The target is the molybdopterin synthase sulfur carrier subunit of a Candidatus Verstraetearchaeota archaeon: MPIRVKFLAVLKPLASSPELLVDPSINSLEQLVEYLTRTQPKQFVDRFISHESRWLRPDILVFINGVDARLLGHKSAKLSDGDEVVFLPTVHGG

The starting design is a 93-residue minibinder: GELEILSAAFEAESLKEALEKAAEFLKKKGYEASVKKLDDNRYELEVDGVKLTLTDDKEDTVAKGSANDDLRLYVAYDYDSKTAYVAFEIFKN

Folding the sequences together gives this model.
Amino acid sequence: MPIRVKFLAVLKPLASSPELLVDPSINSLEQLVEYLTRTQPKQFVDRFISHESRWLRPDILVFINGVDARLLGHKSAKLSDGDEVVFLPTVHGG
Amino acid sequence: GELEILSAAFEAESLKEALEKAAEFLKKKGYEASVKKLDDNRYELEVDGVKLTLTDDKEDTVAKGSANDDLRLYVAYDYDSKTAYVAFEIFKN
Repeated sequence: MPIRVKFLAVLKPLASSPELLVDPSINSLEQLVEYLTRTQPKQFVDRFISHESRWLRPDILVFINGVDARLLGHKSAKLSDGDEVVFLPTVHGG
Repeated sequence: GELEILSAAFEAESLKEALEKAAEFLKKKGYEASVKKLDDNRYELEVDGVKLTLTDDKEDTVAKGSANDDLRLYVAYDYDSKTAYVAFEIFKN
């Protein structure tokens, strides 16, 4: 089974598709984020990645099977076949 | 300081239901949580003094965050997938 990736809020219209199926040879959140950075449109990447840190913008929450990725090891959070990963940008006050 | 994160995702048929389930989740974890209807399409979620006001526009995704010195509360509801997300961050010490 693939990894199912979903983009919500402002990321949804910027992504190539609101949902993607990703090869389970990608097996960590870090690998997934690197893959998305290579494959998604520039406008998506600009909203997704912080220029300064070269990692996810700090306002983006990540849920892996409904669990916040920060509880699963952040960048090192493992991904397995059949997992669902949700990227949710937040905007304080709006 | 120590950071504790409580989070969950769950199905909900409406923004109101999403907020009620978020409050119930946090109550089960030992926090005071309540949902109040402010008017025809606005709701307030309060958790241990942190308040969020959300408008039920029935569009795409509604998401709000609010914080004080020790606590951050974030809630989102996606109308397309009928899924709610809650994160509650507690900074201890």

The site on the target has a hydrophobic patch (L8, L61, F63, V86, L88), a loop from G66 to D68, and two positive charges on helices, K12 and R70. All structures and outcomes here come from computation, not from experiment.

Binder I5, on strand 1, rests against target R70. What does I5H do?

Prediction: It underperforms the start by a wide margin in silico. H5 touches target R70 and L71, while binder K64 loses target G94. A polar ring may suit this spot less well than an aliphatic chain.

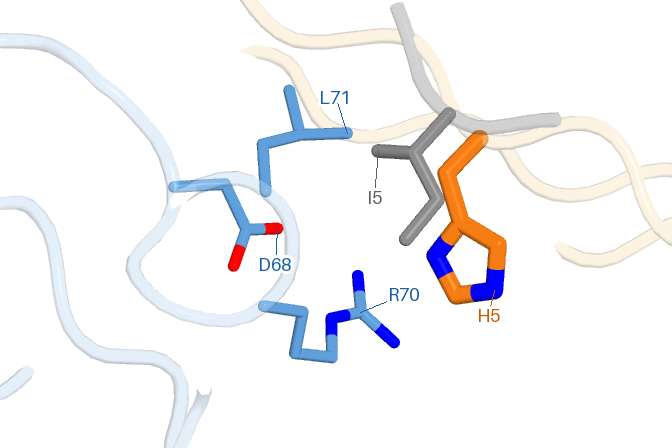
I5H beside target D68, R70 and L71, with the old side chain gray, the new one orange and target residues blue. In every panel, a dashed line is a polar contact in that particular model; only those that persist from model to model count as bonds in the text.

Binder D60, in a loop, forms a salt bridge with target K12, and R72, on strand 6, touches target H92. How does D60R/R72G fare?

Prediction: The calculation disfavors it. Neither new residue holds a contact. Reversing a charge near a lysine is a plausible cost, but the two replacements cannot be judged separately.

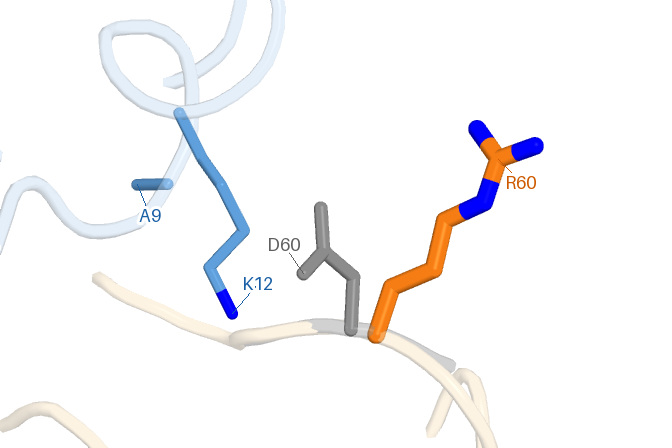
D60R with target A9 and K12.

On binder strand 1, S7 hydrogen-bonds to the backbone of target D68, and A9 lies against target G66. What follows from S7T/A9S?

Prediction: The pair is predicted to diminish binding. T7 touches target D68 without the hydrogen bond, and S9 stays on G66. The missing bond may be responsible, though added polarity at position 9 could also matter.

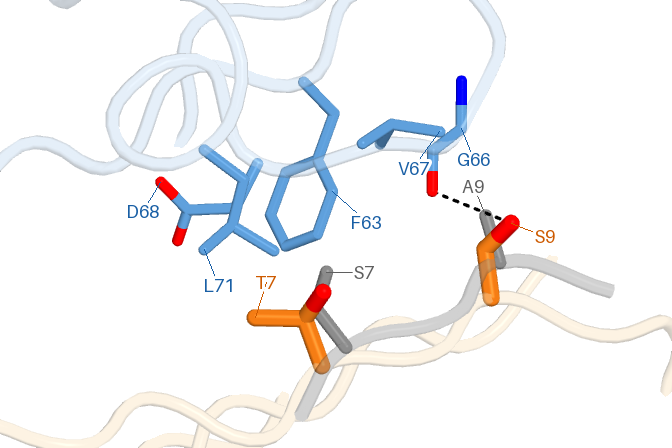
S7T/A9S with target F63, G66, V67, D68 and L71.

Binder I5 contacts target R70, while A87, on strand 7, only grazes target L61, D68 and R70. What about I5V/A87L?

Prediction: This round underperforms in silico. V5 trades target R70 for D68 and L71, and L87 meets target L61 and D68. Valine may be too short or leucine too bulky; the contacts do not settle it.

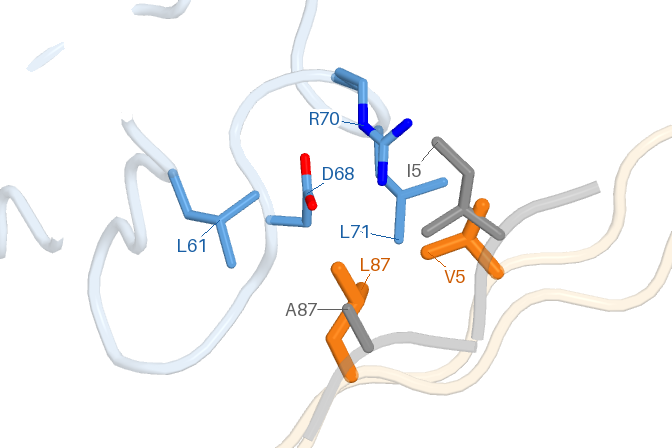
I5V/A87L with target L61, D68, R70 and L71.

Binder E89, on strand 7, makes a salt bridge with target R70. How does E89I compare?

Prediction: It is disfavored by the calculation. Isoleucine hardly reaches the arginine, and the lost charge pairing is the likely cost.

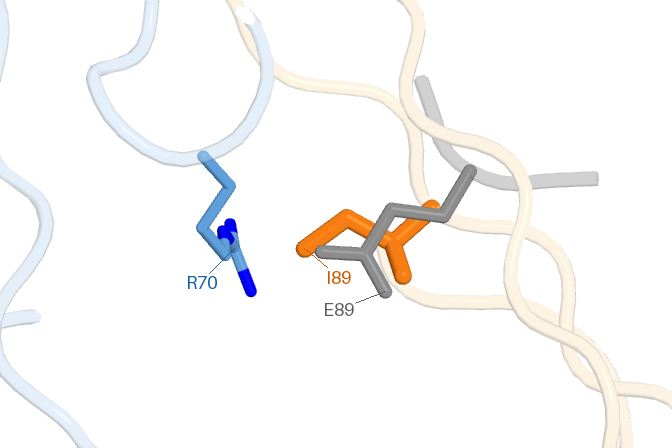
E89I with target R70.

Binder A87 just brushes target L61, D68 and R70. What happens with A87V?

Prediction: It outperforms the start in silico and becomes the running best. V87 settles against target L61 and F63, suggesting that a compact branched side chain fills spare room over the hydrophobic patch. Binder K64 loses target G94 here too, so that contact seems dispensable.

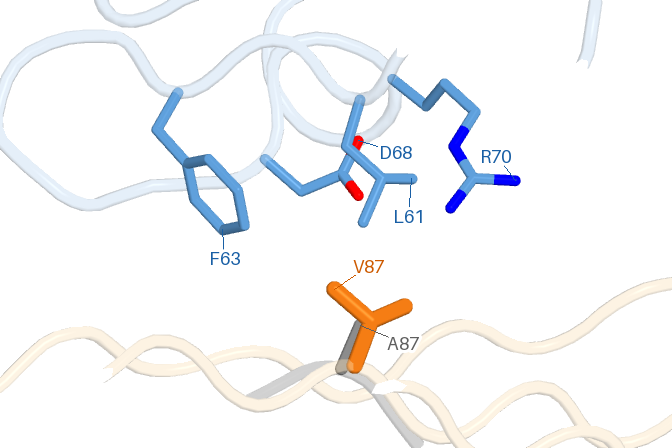
A87V with target L61, F63, D68 and R70.

With A87V carried forward, binder E89 still pairs with target R70. Does E89D matter?

Prediction: The calculation finds little difference, and E89 stays. Aspartate keeps the salt bridge, so charge appears to count for more than length.

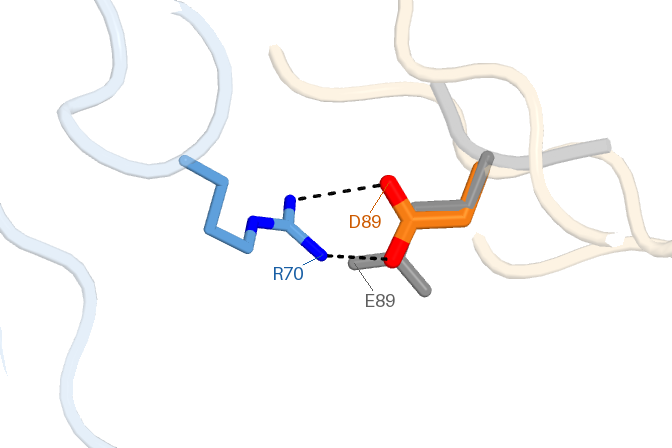
E89D with target R70.

Binder A8, on strand 1, makes only glancing contact with target G66. What does A8V bring?

Prediction: Modelled binding is about unchanged, and A8 remains. Valine is just as marginal a contact. Side chains alternate sides along a strand, so this one probably points away from the target.

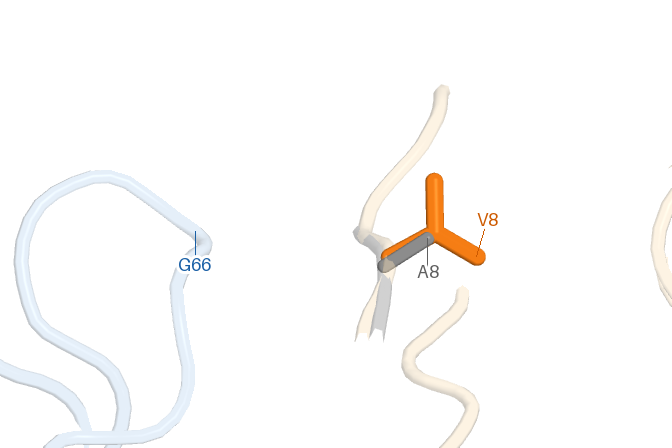
A8V with target G66.

Binder A63, on strand 5, has no lasting contact with the target. How does A63V turn out?

Prediction: It is predicted to boost binding and joins A87V in the running best. V63 reaches target L88 and T90, and binder I5 and S7 gain packing against target D68. The two extra methyl groups probably close a gap that alanine leaves open.

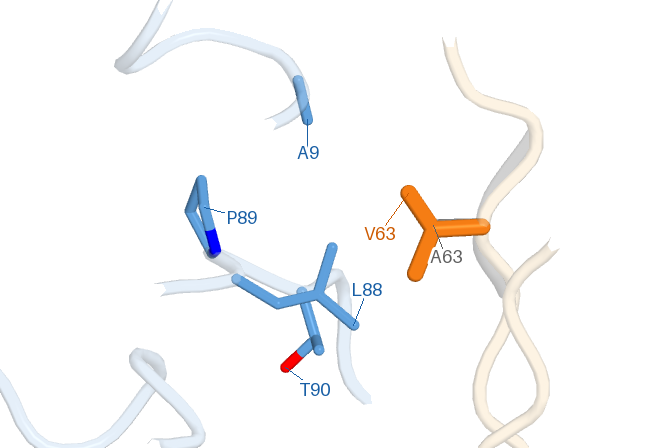
A63V with target A9, L88, P89 and T90.

Binder Y85, on strand 7, lies across target L8, F63 and V86. What is the effect of Y85K?

Prediction: The calculation strongly disfavors it. K85 keeps target F63 and V86 but loses L8. A thin, charged chain is probably a poor substitute for a broad ring on this nonpolar surface.

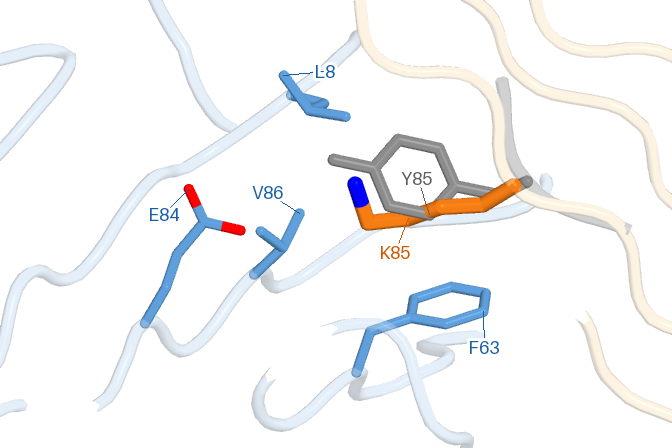
Y85K with target L8, F63, E84 and V86.

Binder S66, on strand 5, has no consistent partner on the target. What comes of S66F?

Prediction: It underperforms the running best in silico. F66 finds no partner either. Binder Y85 and V87 pick up contacts with target L88 and L61, respectively, but target D68 loses its packing with binder I5 and its hydrogen bond with S7. The bulky ring may shift how the binder sits.

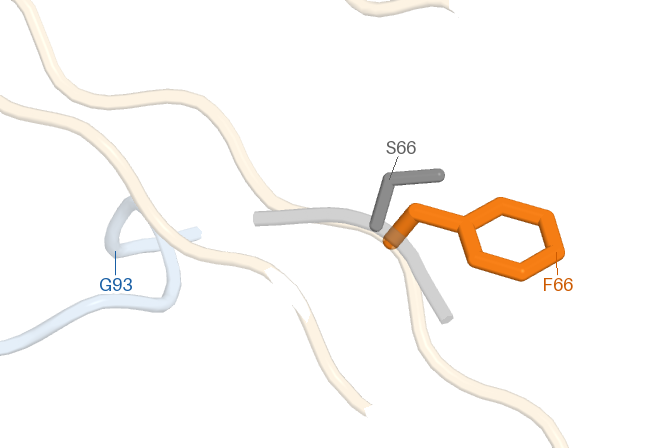
S66F with target G93.

In the running best, binder R72 no longer touches the target reliably. Where does R72Q lead?

Prediction: The two designs come out about level in silico, and R72 is retained. Glutamine also makes no stable contact, so the position seems to contribute little.

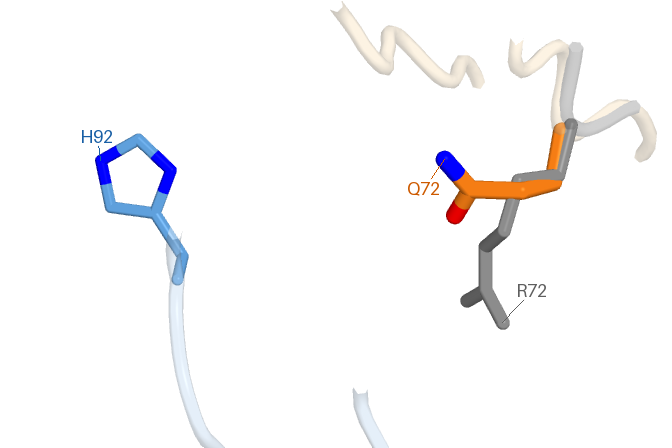
R72Q with target H92.

Return to binder Y85 and its contacts with target L8, F63 and V86. How does Y85M do?

Prediction: It is predicted to diminish binding sharply, although M85 touches target L8, F63 and L88. As with lysine, binder S7 also stops packing against target D68. Hydrophobicity alone seems insufficient, and both replacements point to a need for tyrosine's flat, rigid shape.

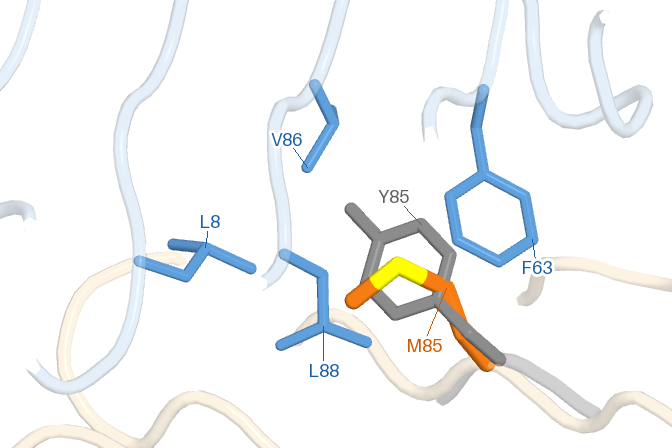
Y85M with target L8, F63, V86 and L88.

Binder E89 offers its negative charge to target R70. What changes with E89M?

Prediction: The variant is disfavored by the calculation. Methionine lies against the arginine but cannot form a salt bridge. Taken with isoleucine and aspartate, this suggests that packing does not make up for charge here.

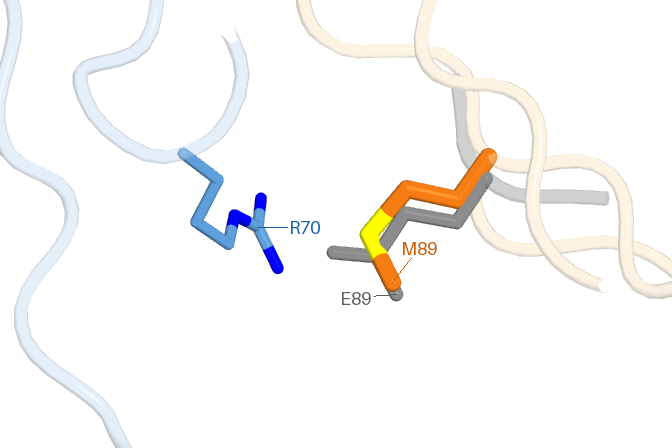
E89M with target R70.

Binder S7 touches target D68 and bonds to its backbone, while binder R42, on strand 3, holds no target contact. What does S7N/R42E do?

Prediction: It outperforms the running best in silico, and both replacements are kept. N7 hydrogen-bonds to the backbone of target G66 and D68 and nestles against V67 and D68, whereas E42 engages nothing on the target. Asparagine's amide, both a donor and an acceptor, may suit this loop, but neither replacement is tested alone, and a longer-range effect of the charge reversal remains possible.

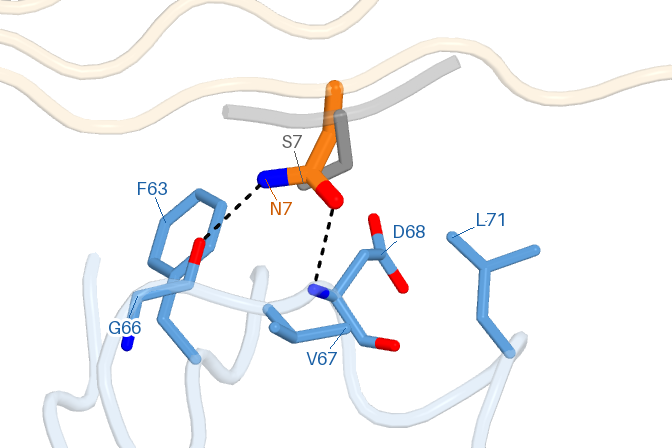
S7N with target F63, G66, V67, D68 and L71.

Binder S81, in a loop, skims target K6, and binder E89 bridges to target R70. What results from S81V/E89P?

Prediction: It underperforms badly in silico. The binder cannot be placed on the target with confidence, so no new contacts can be read. Proline removes the charge and may disrupt strand 7, though a share for S81V cannot be excluded.

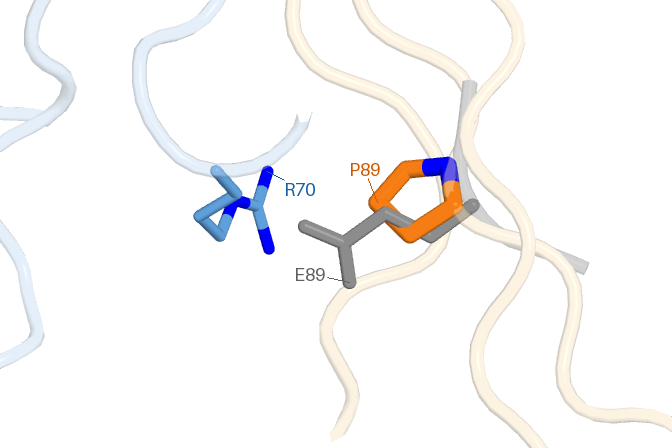
E89P with target R70, the variant overlaid on the earlier design's pose.

The overall best design carries S7N/R42E/A63V/A87V: GELEILNAAFEAESLKEALEKAAEFLKKKGYEASVKKLDDNEYELEVDGVKLTLTDDKEDTVVKGSANDDLRLYVAYDYDSKTAYVVFEIFKN

It far outperforms the start in silico, and its interface is predicted with confidence.

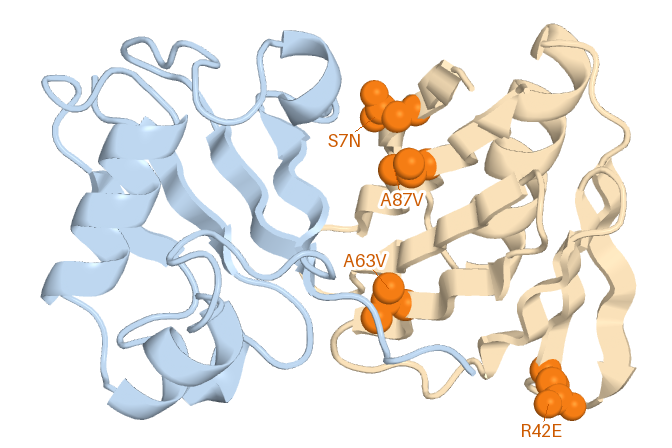
The whole final complex, target pale blue and binder pale orange, with side chains that differ from the start as orange spheres.

So what does this target want from a binder? Over its hydrophobic patch, the predictions favor tyrosine at binder position 85 and compact valines at 63 and 87. Binder Y74 and A76, never varied, add packing against target L61, T90 and L88. Opposite target R70, the predictions favor an acid at binder position 89, either glutamate or aspartate, and isoleucine at 5.

Around that core, the favored design hydrogen-bonds to the target's backbone, through binder N7 (introduced together with E42) to target G66 and D68, and through binder T61 to target A9. Binder D78 and D80 supply negative charge for target K12. The predictions argue against giving up the ring at 85 or the charge at 89, and against histidine at binder position 5 or phenylalanine at 66.